Designing a nanobody against a peptidase C39-like domain

The target is a protein containing a peptidase C39-like domain. Its site for the nanobody is a helical stretch and the loop that follows.

Target sequence: MSRWKPYNPNPRASNVGDCTVRAISKALNQDWETTYAGLSFMGFSLSDMPSANHVWSAYLRRKGFRRHLVDDHNQDIYTVRDFCEDNPKGTYILAIDGHVVCVQDGYYWDSWDSGNEIPIYYWER

Starting nanobody: EVQLVESGGGLVQPGGSLRLSCAASGRTDSVHLYGWFRQAPGKGRELVASIFRSSTITYYPDSVEGRFTISRDNAKRMVYLQMNSLRAEDTAVYYCAARIIYSPRSFENYWGQGTQVTVSS

Predicted structure:
């Protein structure tokens, strides 16, 4: 069975490079606009864009998340889908090269099937 | 391309109130966010209130929530900060700021000169 849950909370259902807004919206169970506002304020405070790693990282830390590296031993073959199978409970935000995705209760919530992507690190609360 | 001039700072007793004003000029229709930042001696500059130019969504950190209120009047190109129940730790230079986003990778933050707020007995 697929572990992919198609998910796009963008009010216009558009693909606009909003993966951090998307993933965080799912992780915090909040609407897209609330997440966008929070990331926008954090970007303003830190003088960078909402999508900059240190901006959305700071937002997650303020929400109680902490960052963990994926085990280096498995880094080049360990997929988002594998992460879901190993973590059937809990809420995580996985960082991939150029992308971010929420894993919640063993499913990944994304606007496209990112299941074969290779996470580098993840956030857990 | 946005000029910001603050006014309304001064000396006030603990528990008192002040209202800061910020007059904006230039490309104000392009502003994404207005905000108030403060900087106490020896500390970094911190955001204490922000508002979208095109909506009523606001932000306050926990240290000032319930005491400070940001507002704006786009027709008059004014941004305000109402500060109530002031405490000694609110003593700082307060800066009005505006952010314009030109593209997904290009932005500019504009700053006023700052106005001093001193809260002491």
């Amino acid at each position: 069975m697929s572990r992919w849950k198609p998910y796009n909370p963008n009010p216009r259902a558009s693909n606009v490079g909003d993966c951090t807004v998307r993933a965080i919206s799912k992780a915090l169970n909040q609407d897209w606009e609330t997440t966008y506002a929070g990331l926008s304020f954090m970007g303003f405070s830190l003088s960078d864009m909402p999508s900059a790693n240190h901006v959305w990282s700071a937002y997650l830390r303020r929400k109680g998340f902490r960052r963990h590296l994926v085990d280096d031993h498995n880094q080049d073959i360990y997929t988002v889908r594998d992460f879901c199978e190993d973590n059937p409970k809990g809420t995580y935000i996985l960082a991939i090269d150029g992308h971010v995705v929420c894993v919640q209760d063993g499913y990944y919530w994304d606007s496209w099937d990112s299941g074969n992507e290779i996470p580098i690190y993840y956030w857990e609360r | 391309e946005v000029q910001l001039v603050e006014s309304g700072g001064g000396l006030v007793q603990p528990g008192g109130s002040l209202r800061l004003s910020c007059a904006a000029s230039g490309r104000t229709d392009s502003v994404h966010l207005y905000g108030w930042f403060r900087q106490a001696p020896g500390k970094g500059r911190e955001l204490v209130a922000s508002i979208f130019r095109s909506s009523t969504i606001t932000y306050y950190p926990d240290s000032v929530e319930g005491r400070f209120t940001i507002s704006r009047d786009n027709a008059k190109r004014m941004v305000y900060l109402q500060m109530n129940s002031l405490r000694a730790e609110d003593t700082a230079v307060y800066y009005c700021a505006a952010r314009i986003i030109y593209s997904p990778r290009s932005f500019e933050n504009y700053w006023g000169q700052g106005t001093q707020v001193t809260v002491s007995s």

All structures and binding effects here are inferred by computation rather than observed. Numbering runs sequentially along each chain, not by an antibody scheme. Each step mutates the reference, the best design so far, and is compared with it.

Step 1. The binder's Gly35 (CDR1) and Ala98 (CDR3) graze the target's Phe44, while Thr58 (CDR2) grazes its Phe41. Is binding preserved, improved or reduced following G35W/T58I/A98L? Prediction: greatly reduced, with no reliable placement on the target. The larger side chains may crowd the nanobody's fold or binding face, but their effects cannot be separated.

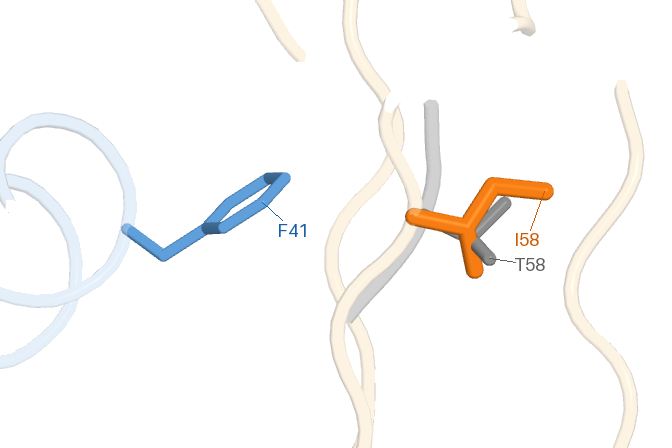
T58I beside the target's Phe41, with the old side chain gray, the new one orange and target residues blue. These views use one predicted model apiece and draw its polar contacts as dashes; the text goes by what most predictions agree on, which may be fewer bonds.

Step 2. Phe107 in CDR3 rests on the target's loop residues Ser47, Asp48 and Met49. Should you prioritize F107M when choosing binders to make? Prediction: no, binding falls sharply, and the model cannot settle on a complex. Methionine is hydrophobic but flexible, and probably cannot replace a flat ring against this loop.

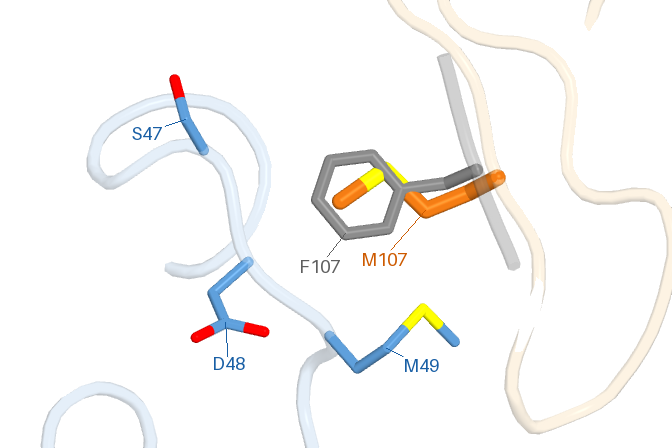
F107M with the target's Ser47, Asp48 and Met49.

Step 3. The binder's Tyr59 (CDR2) lies against target Phe41 and hydrogen-bonds to target Arg62. Its Ala97 (CDR3) meets Phe44, and Phe107 covers the target loop. How does Y59E/A97Y/F107V alter the interaction? Prediction: it is severely diminished, leaving no dependable binding mode. A charge beside Phe41, extra bulk beside Phe44 or the missing ring could each contribute.

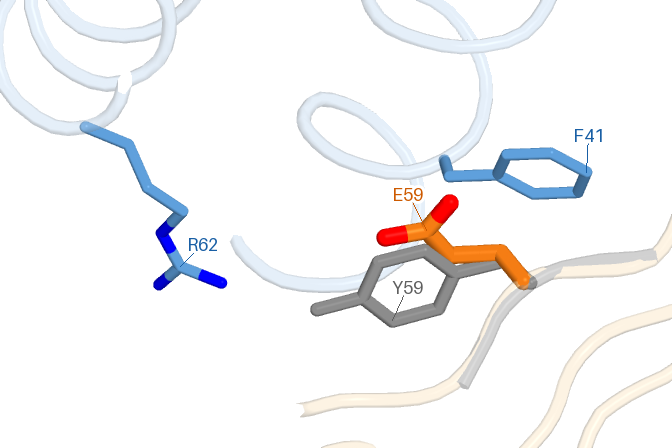
Y59E with the target's Phe41 and Arg62.

Step 4. The binder's Phe107 contacts target residues Ser47 through Met49. Which direction does binding move with F107Y? Prediction: steeply downward, with the docking uncertain. Tyrosine adds only a hydroxyl, so the ring's tip may sit where a polar group has no room or no partner.

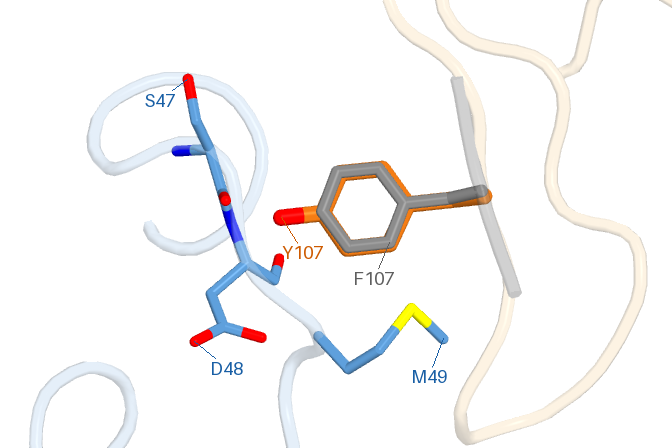
F107Y with the target's Ser47, Asp48 and Met49.

Step 5. Pro104 in CDR3 only brushes the target's Met49. Does the P104G variant bind less or more avidly than the reference? Prediction: far less avidly, without a well-defined complex. So light a contact does not explain this. Proline restricts the backbone and glycine frees it, so CDR3 may lose its shape.

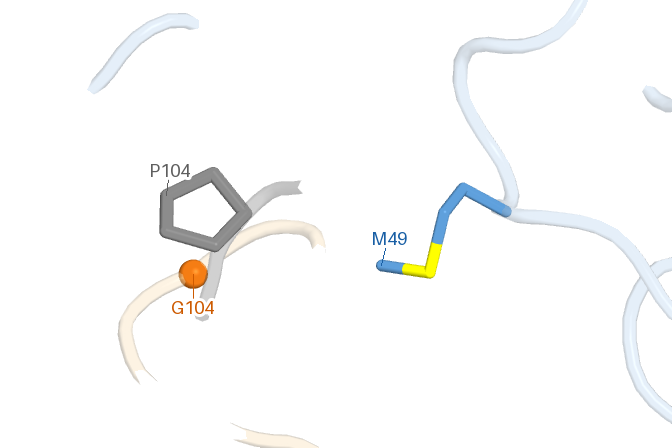
P104G near the target's Met49.

Step 6. In CDR2, Ser50 touches the target's Phe41 and Phe44, Thr56 has no consistent contact, and Tyr59 engages Phe41 and Arg62. What does S50F/T56D/Y59L do to the strength of the complex? Prediction: it strengthens it, and this variant becomes the reference. Phe50 keeps both aromatic neighbors and adds target Ser40. Leu59 gives up the Arg62 hydrogen bond but lies on Ala37 and Phe41, while Asp56 finds no steady partner. Elsewhere, the binder's Pro61 gains Phe41, its Phe52 loses that contact, and its Leu33 leaves Ser40 and Phe41. Fuller hydrophobic packing on the helix is a plausible cause, though no single mutation can take the credit.

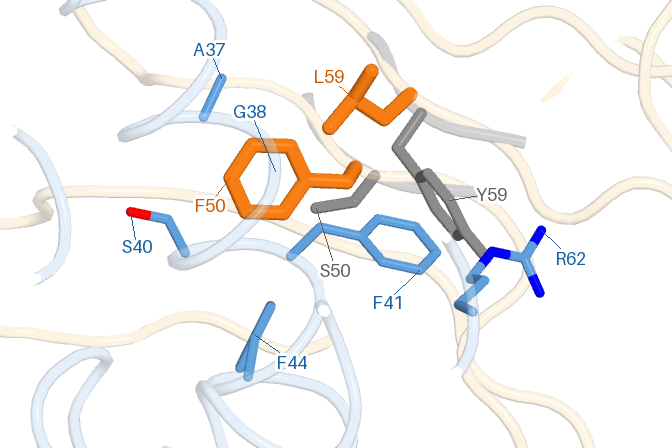
S50F and Y59L with the target's Ala37, Ser40, Phe41, Phe44 and Arg62.

Step 7. The reference still sets Phe107 against the target's Ser47, Asp48 and Met49. Is binding preserved, improved or reduced following F107V? Prediction: heavily reduced, and no convincing arrangement emerges. Short, branched valine probably cannot span the loop. Together with methionine and tyrosine, it suggests that this position needs phenylalanine's particular shape.

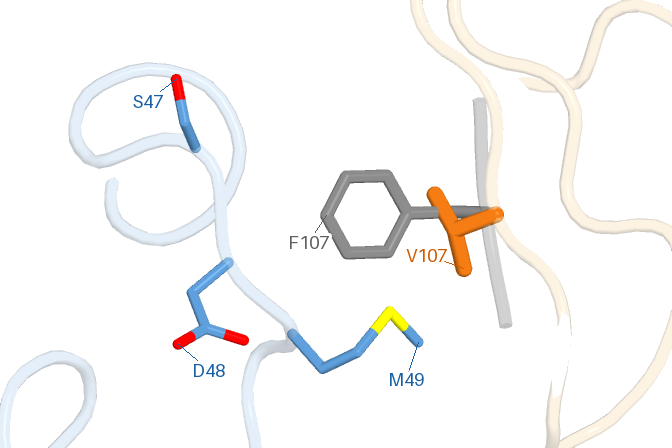
F107V with the target's Ser47, Asp48 and Met49.

Step 8. The binder's Phe50 covers target Ser40, Phe41 and Phe44, its Leu59 meets Ala37 and Phe41, and its Ser103 (CDR3) skims Met49. Should you prioritize F50S/L59I/S103A? Prediction: no, binding drops substantially and the nanobody's position becomes unclear. Removing the ring could leave a gap over the helix, although the other mutations may share the blame.

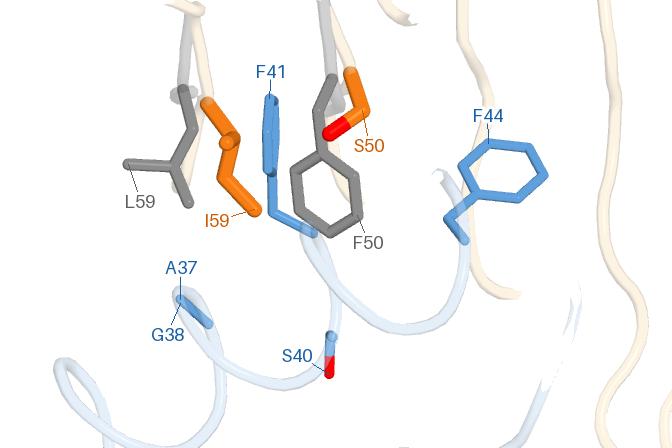
L59I and F50S with the target's Ala37, Ser40, Phe41 and Phe44.

Step 9. Arg99 in CDR3 leans on the target's Phe44 and hydrogen-bonds to the backbone of its Asp48. How does R99E alter the interaction? Prediction: it is strongly diminished, with no trustworthy pose. Glutamate cannot donate a hydrogen bond to a backbone carbonyl, and its negative charge may be repelled by Asp48.

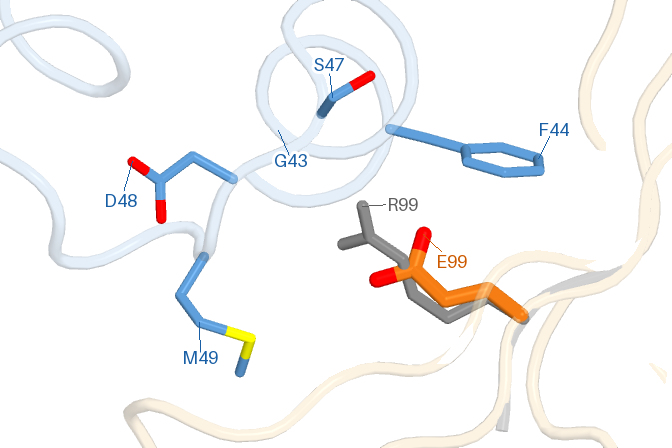
R99E with the target's Gly43, Phe44 and Asp48.

Step 10. The binder's Ala98 has only marginal contact with the target's Phe44. Which direction does binding move with A98K? Prediction: far downward, and the complex is unresolved. This position usually faces into a nanobody's fold, so long, charged lysine may disturb the base of CDR3, as leucine may have in step 1.

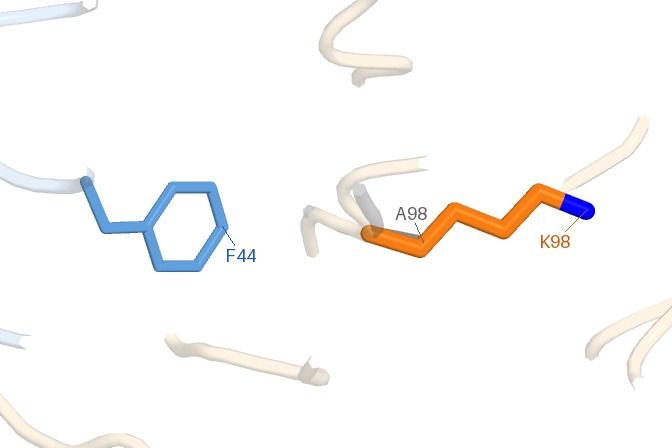
A98K near the target's Phe44.

Step 11. The binder's Gly35 sits just within reach of target Phe44, Leu59 rests on Ala37 and Phe41, and Phe107 lies along the target loop. Does G35K/L59H/F107M bind less or more avidly than the reference? Prediction: much less avidly, with no credible docking. F107M alone was damaging in the starting design and may suffice here, so we learn little about the other two.

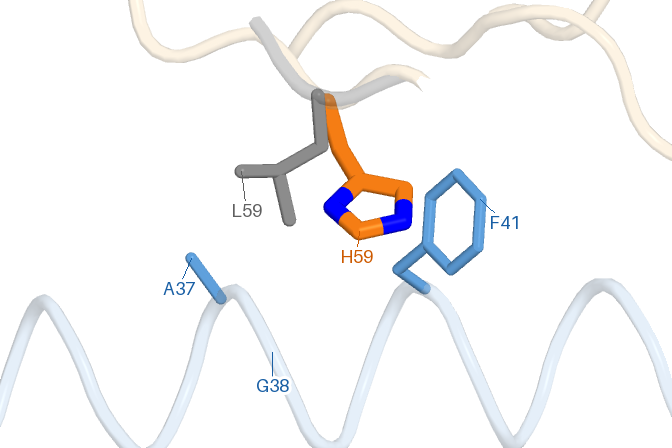
L59H with the target's Ala37, Gly38 and Phe41.

Step 12. Leu33 in CDR1 touches the target's Phe44. In CDR2, Phe50 covers Ser40, Phe41 and Phe44, and Phe52 covers Tyr36, Ala37 and Ser40. What does L33F/F50G/F52L do to the strength of the complex? Prediction: it weakens it greatly, and the model finds no firm placement. A new ring at 33 apparently cannot make up for those removed from CDR2, and might itself fit poorly.

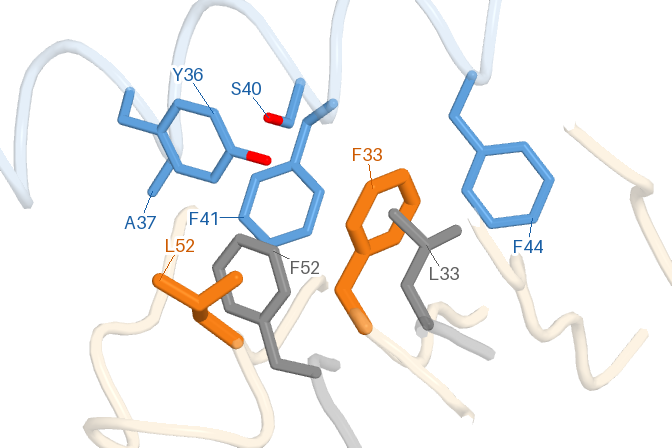
F52L and L33F with the target's Tyr36, Ala37, Ser40, Phe41 and Phe44.

Step 13. Ile101 in CDR3 sits against the target's Met49. Is binding preserved, improved or reduced following I101Y? Prediction: improved, so Tyr101 joins the reference. It keeps Met49 and reaches target Pro50. The binder's Arg99 also recovers a hydrogen bond to the Gly43 backbone, while its His32 stops packing against Tyr36. Aromatic rings pair well with methionine and proline, which probably explains the gain.

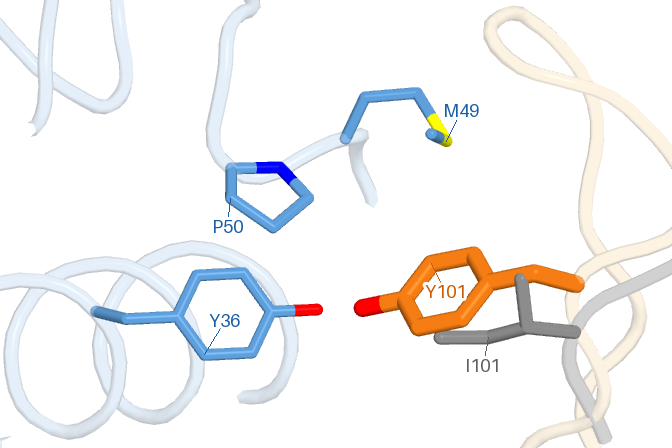
I101Y with the target's Tyr36, Met49 and Pro50.

Step 14. The binder's Leu33 rests against the target's Phe44. Should you prioritize L33G? Prediction: no, binding falls a long way and the pose is left in doubt. Deleting the side chain likely opens a hole beside Phe44, and glycine may also loosen CDR1.

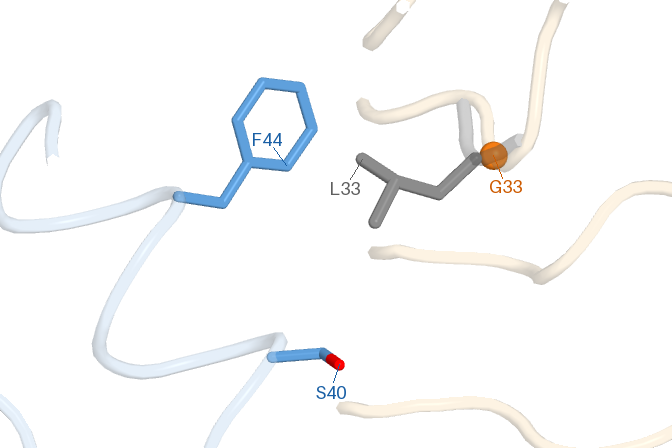
L33G with the target's Ser40 and Phe44.

Step 15. The binder's Tyr34 and Gly35 lightly touch target Phe44, while Phe50 spans Ser40, Phe41 and Phe44. How does Y34L/G35A/F50L alter the interaction? Prediction: it is drastically diminished, with no clear binding geometry. Leucine may cover the helix less well than phenylalanine, or the changes at 34 and 35 may upset the nanobody's own packing.

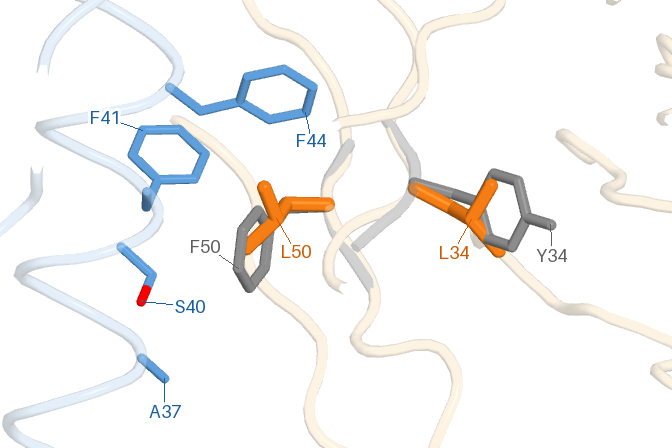
F50L and Y34L with the target's Ala37, Ser40, Phe41 and Phe44.

Step 16. The binder's Phe50 lies on the target helix, Arg99 contacts Phe44 and bonds to the Gly43 and Asp48 backbones, and Tyr101 covers Met49 and Pro50. Which direction does binding move with F50S/R99Q/Y101F? Prediction: sharply downward, without a reliable complex. Glutamine is shorter than arginine and may miss those bonds, but a ring and a hydroxyl disappear too, so the cause is ambiguous.

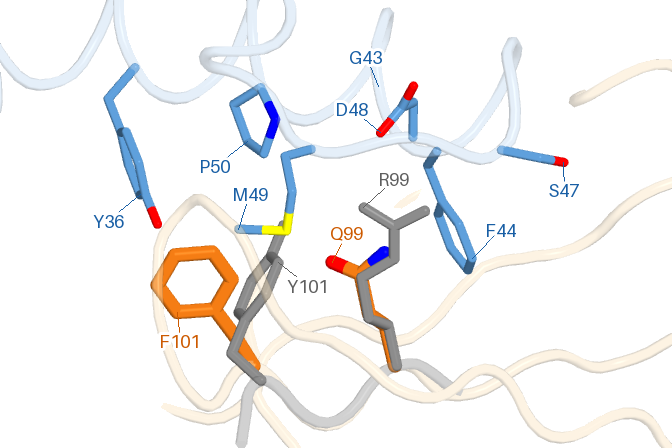
R99Q and Y101F with the target's Gly43, Phe44, Asp48, Met49 and Pro50.

Step 17. The binder's Phe50 contacts target Ser40, Phe41 and Phe44. Does F50S alone bind less or more avidly than the reference? Prediction: far less avidly, with no secure placement. The starting design docked with serine here, but alongside Tyr59. The remodeled interface seems to depend on the ring, whose loss could also account for steps 8 and 16.

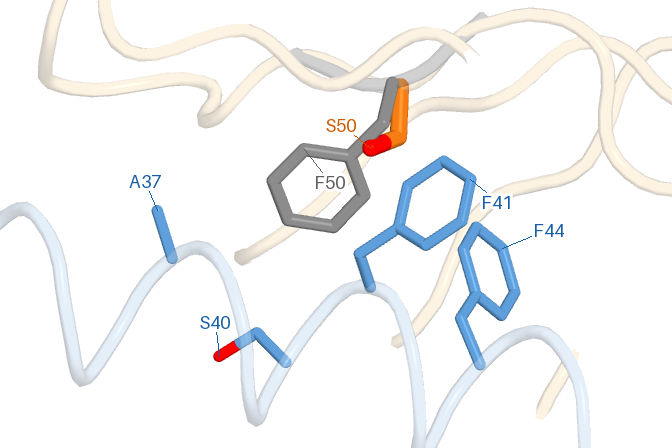
F50S with the target's Ala37, Ser40, Phe41 and Phe44.

Step 18. Arg105 in CDR3 makes only glancing contact with the target's Met49. What does R105E do to the strength of the complex? Prediction: it strengthens it, and the mutation is kept. Glu105 touches Met49 just as lightly, so the contacts do not explain the gain. Longer-range electrostatics or a change in loop shape may be involved.

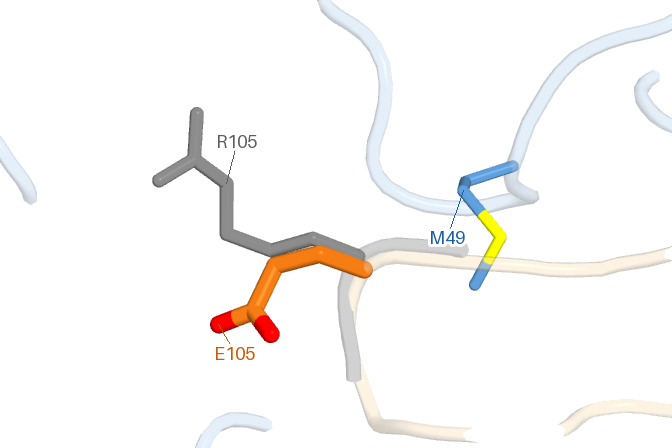
R105E near the target's Met49.

The best design overall carries S50F/T56D/Y59L/I101Y/R105E. It is predicted to bind far better than the start, with a confidently modeled interface.

Final nanobody: EVQLVESGGGLVQPGGSLRLSCAASGRTDSVHLYGWFRQAPGKGRELVAFIFRSSDITLYPDSVEGRFTISRDNAKRMVYLQMNSLRAEDTAVYYCAARIYYSPESFENYWGQGTQVTVSS

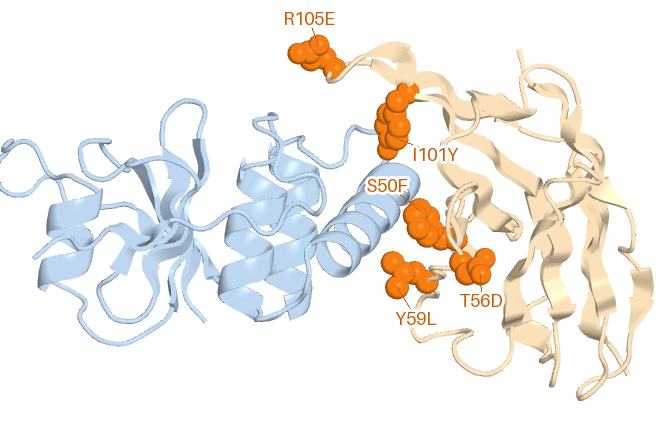
The whole final complex, with the target pale blue, the binder pale orange and side chains that differ from the start as orange spheres.

The predictions favor broad hydrophobic cover for the target's Phe41 and Phe44. The binder's Phe50 spans both, Leu33, Phe37 and Ala97 adjoin Phe44, and Leu47, Leu59 and Pro61 meet Phe41. Farther along the helix, the binder's Phe52 covers Tyr36, Ala37 and Ser40, and His32 hydrogen-bonds to Tyr36.

Toward the target's loop, they favor arginine at binder position 99 for the Gly43 and Asp48 backbones, phenylalanine at 107 for Ser47 through Met49, and tyrosine at 101 for Met49 and Pro50. Proline at 104 and glutamate at 105 are preferred despite their slight contacts.

They argue against stripping the side chain at 33, shrinking the ring at 50, reversing the charge at 99, putting lysine at 98, or replacing Phe107 even with close relatives. Keeping Gly35 and Ala97 small also looks prudent, though both were changed only in combinations.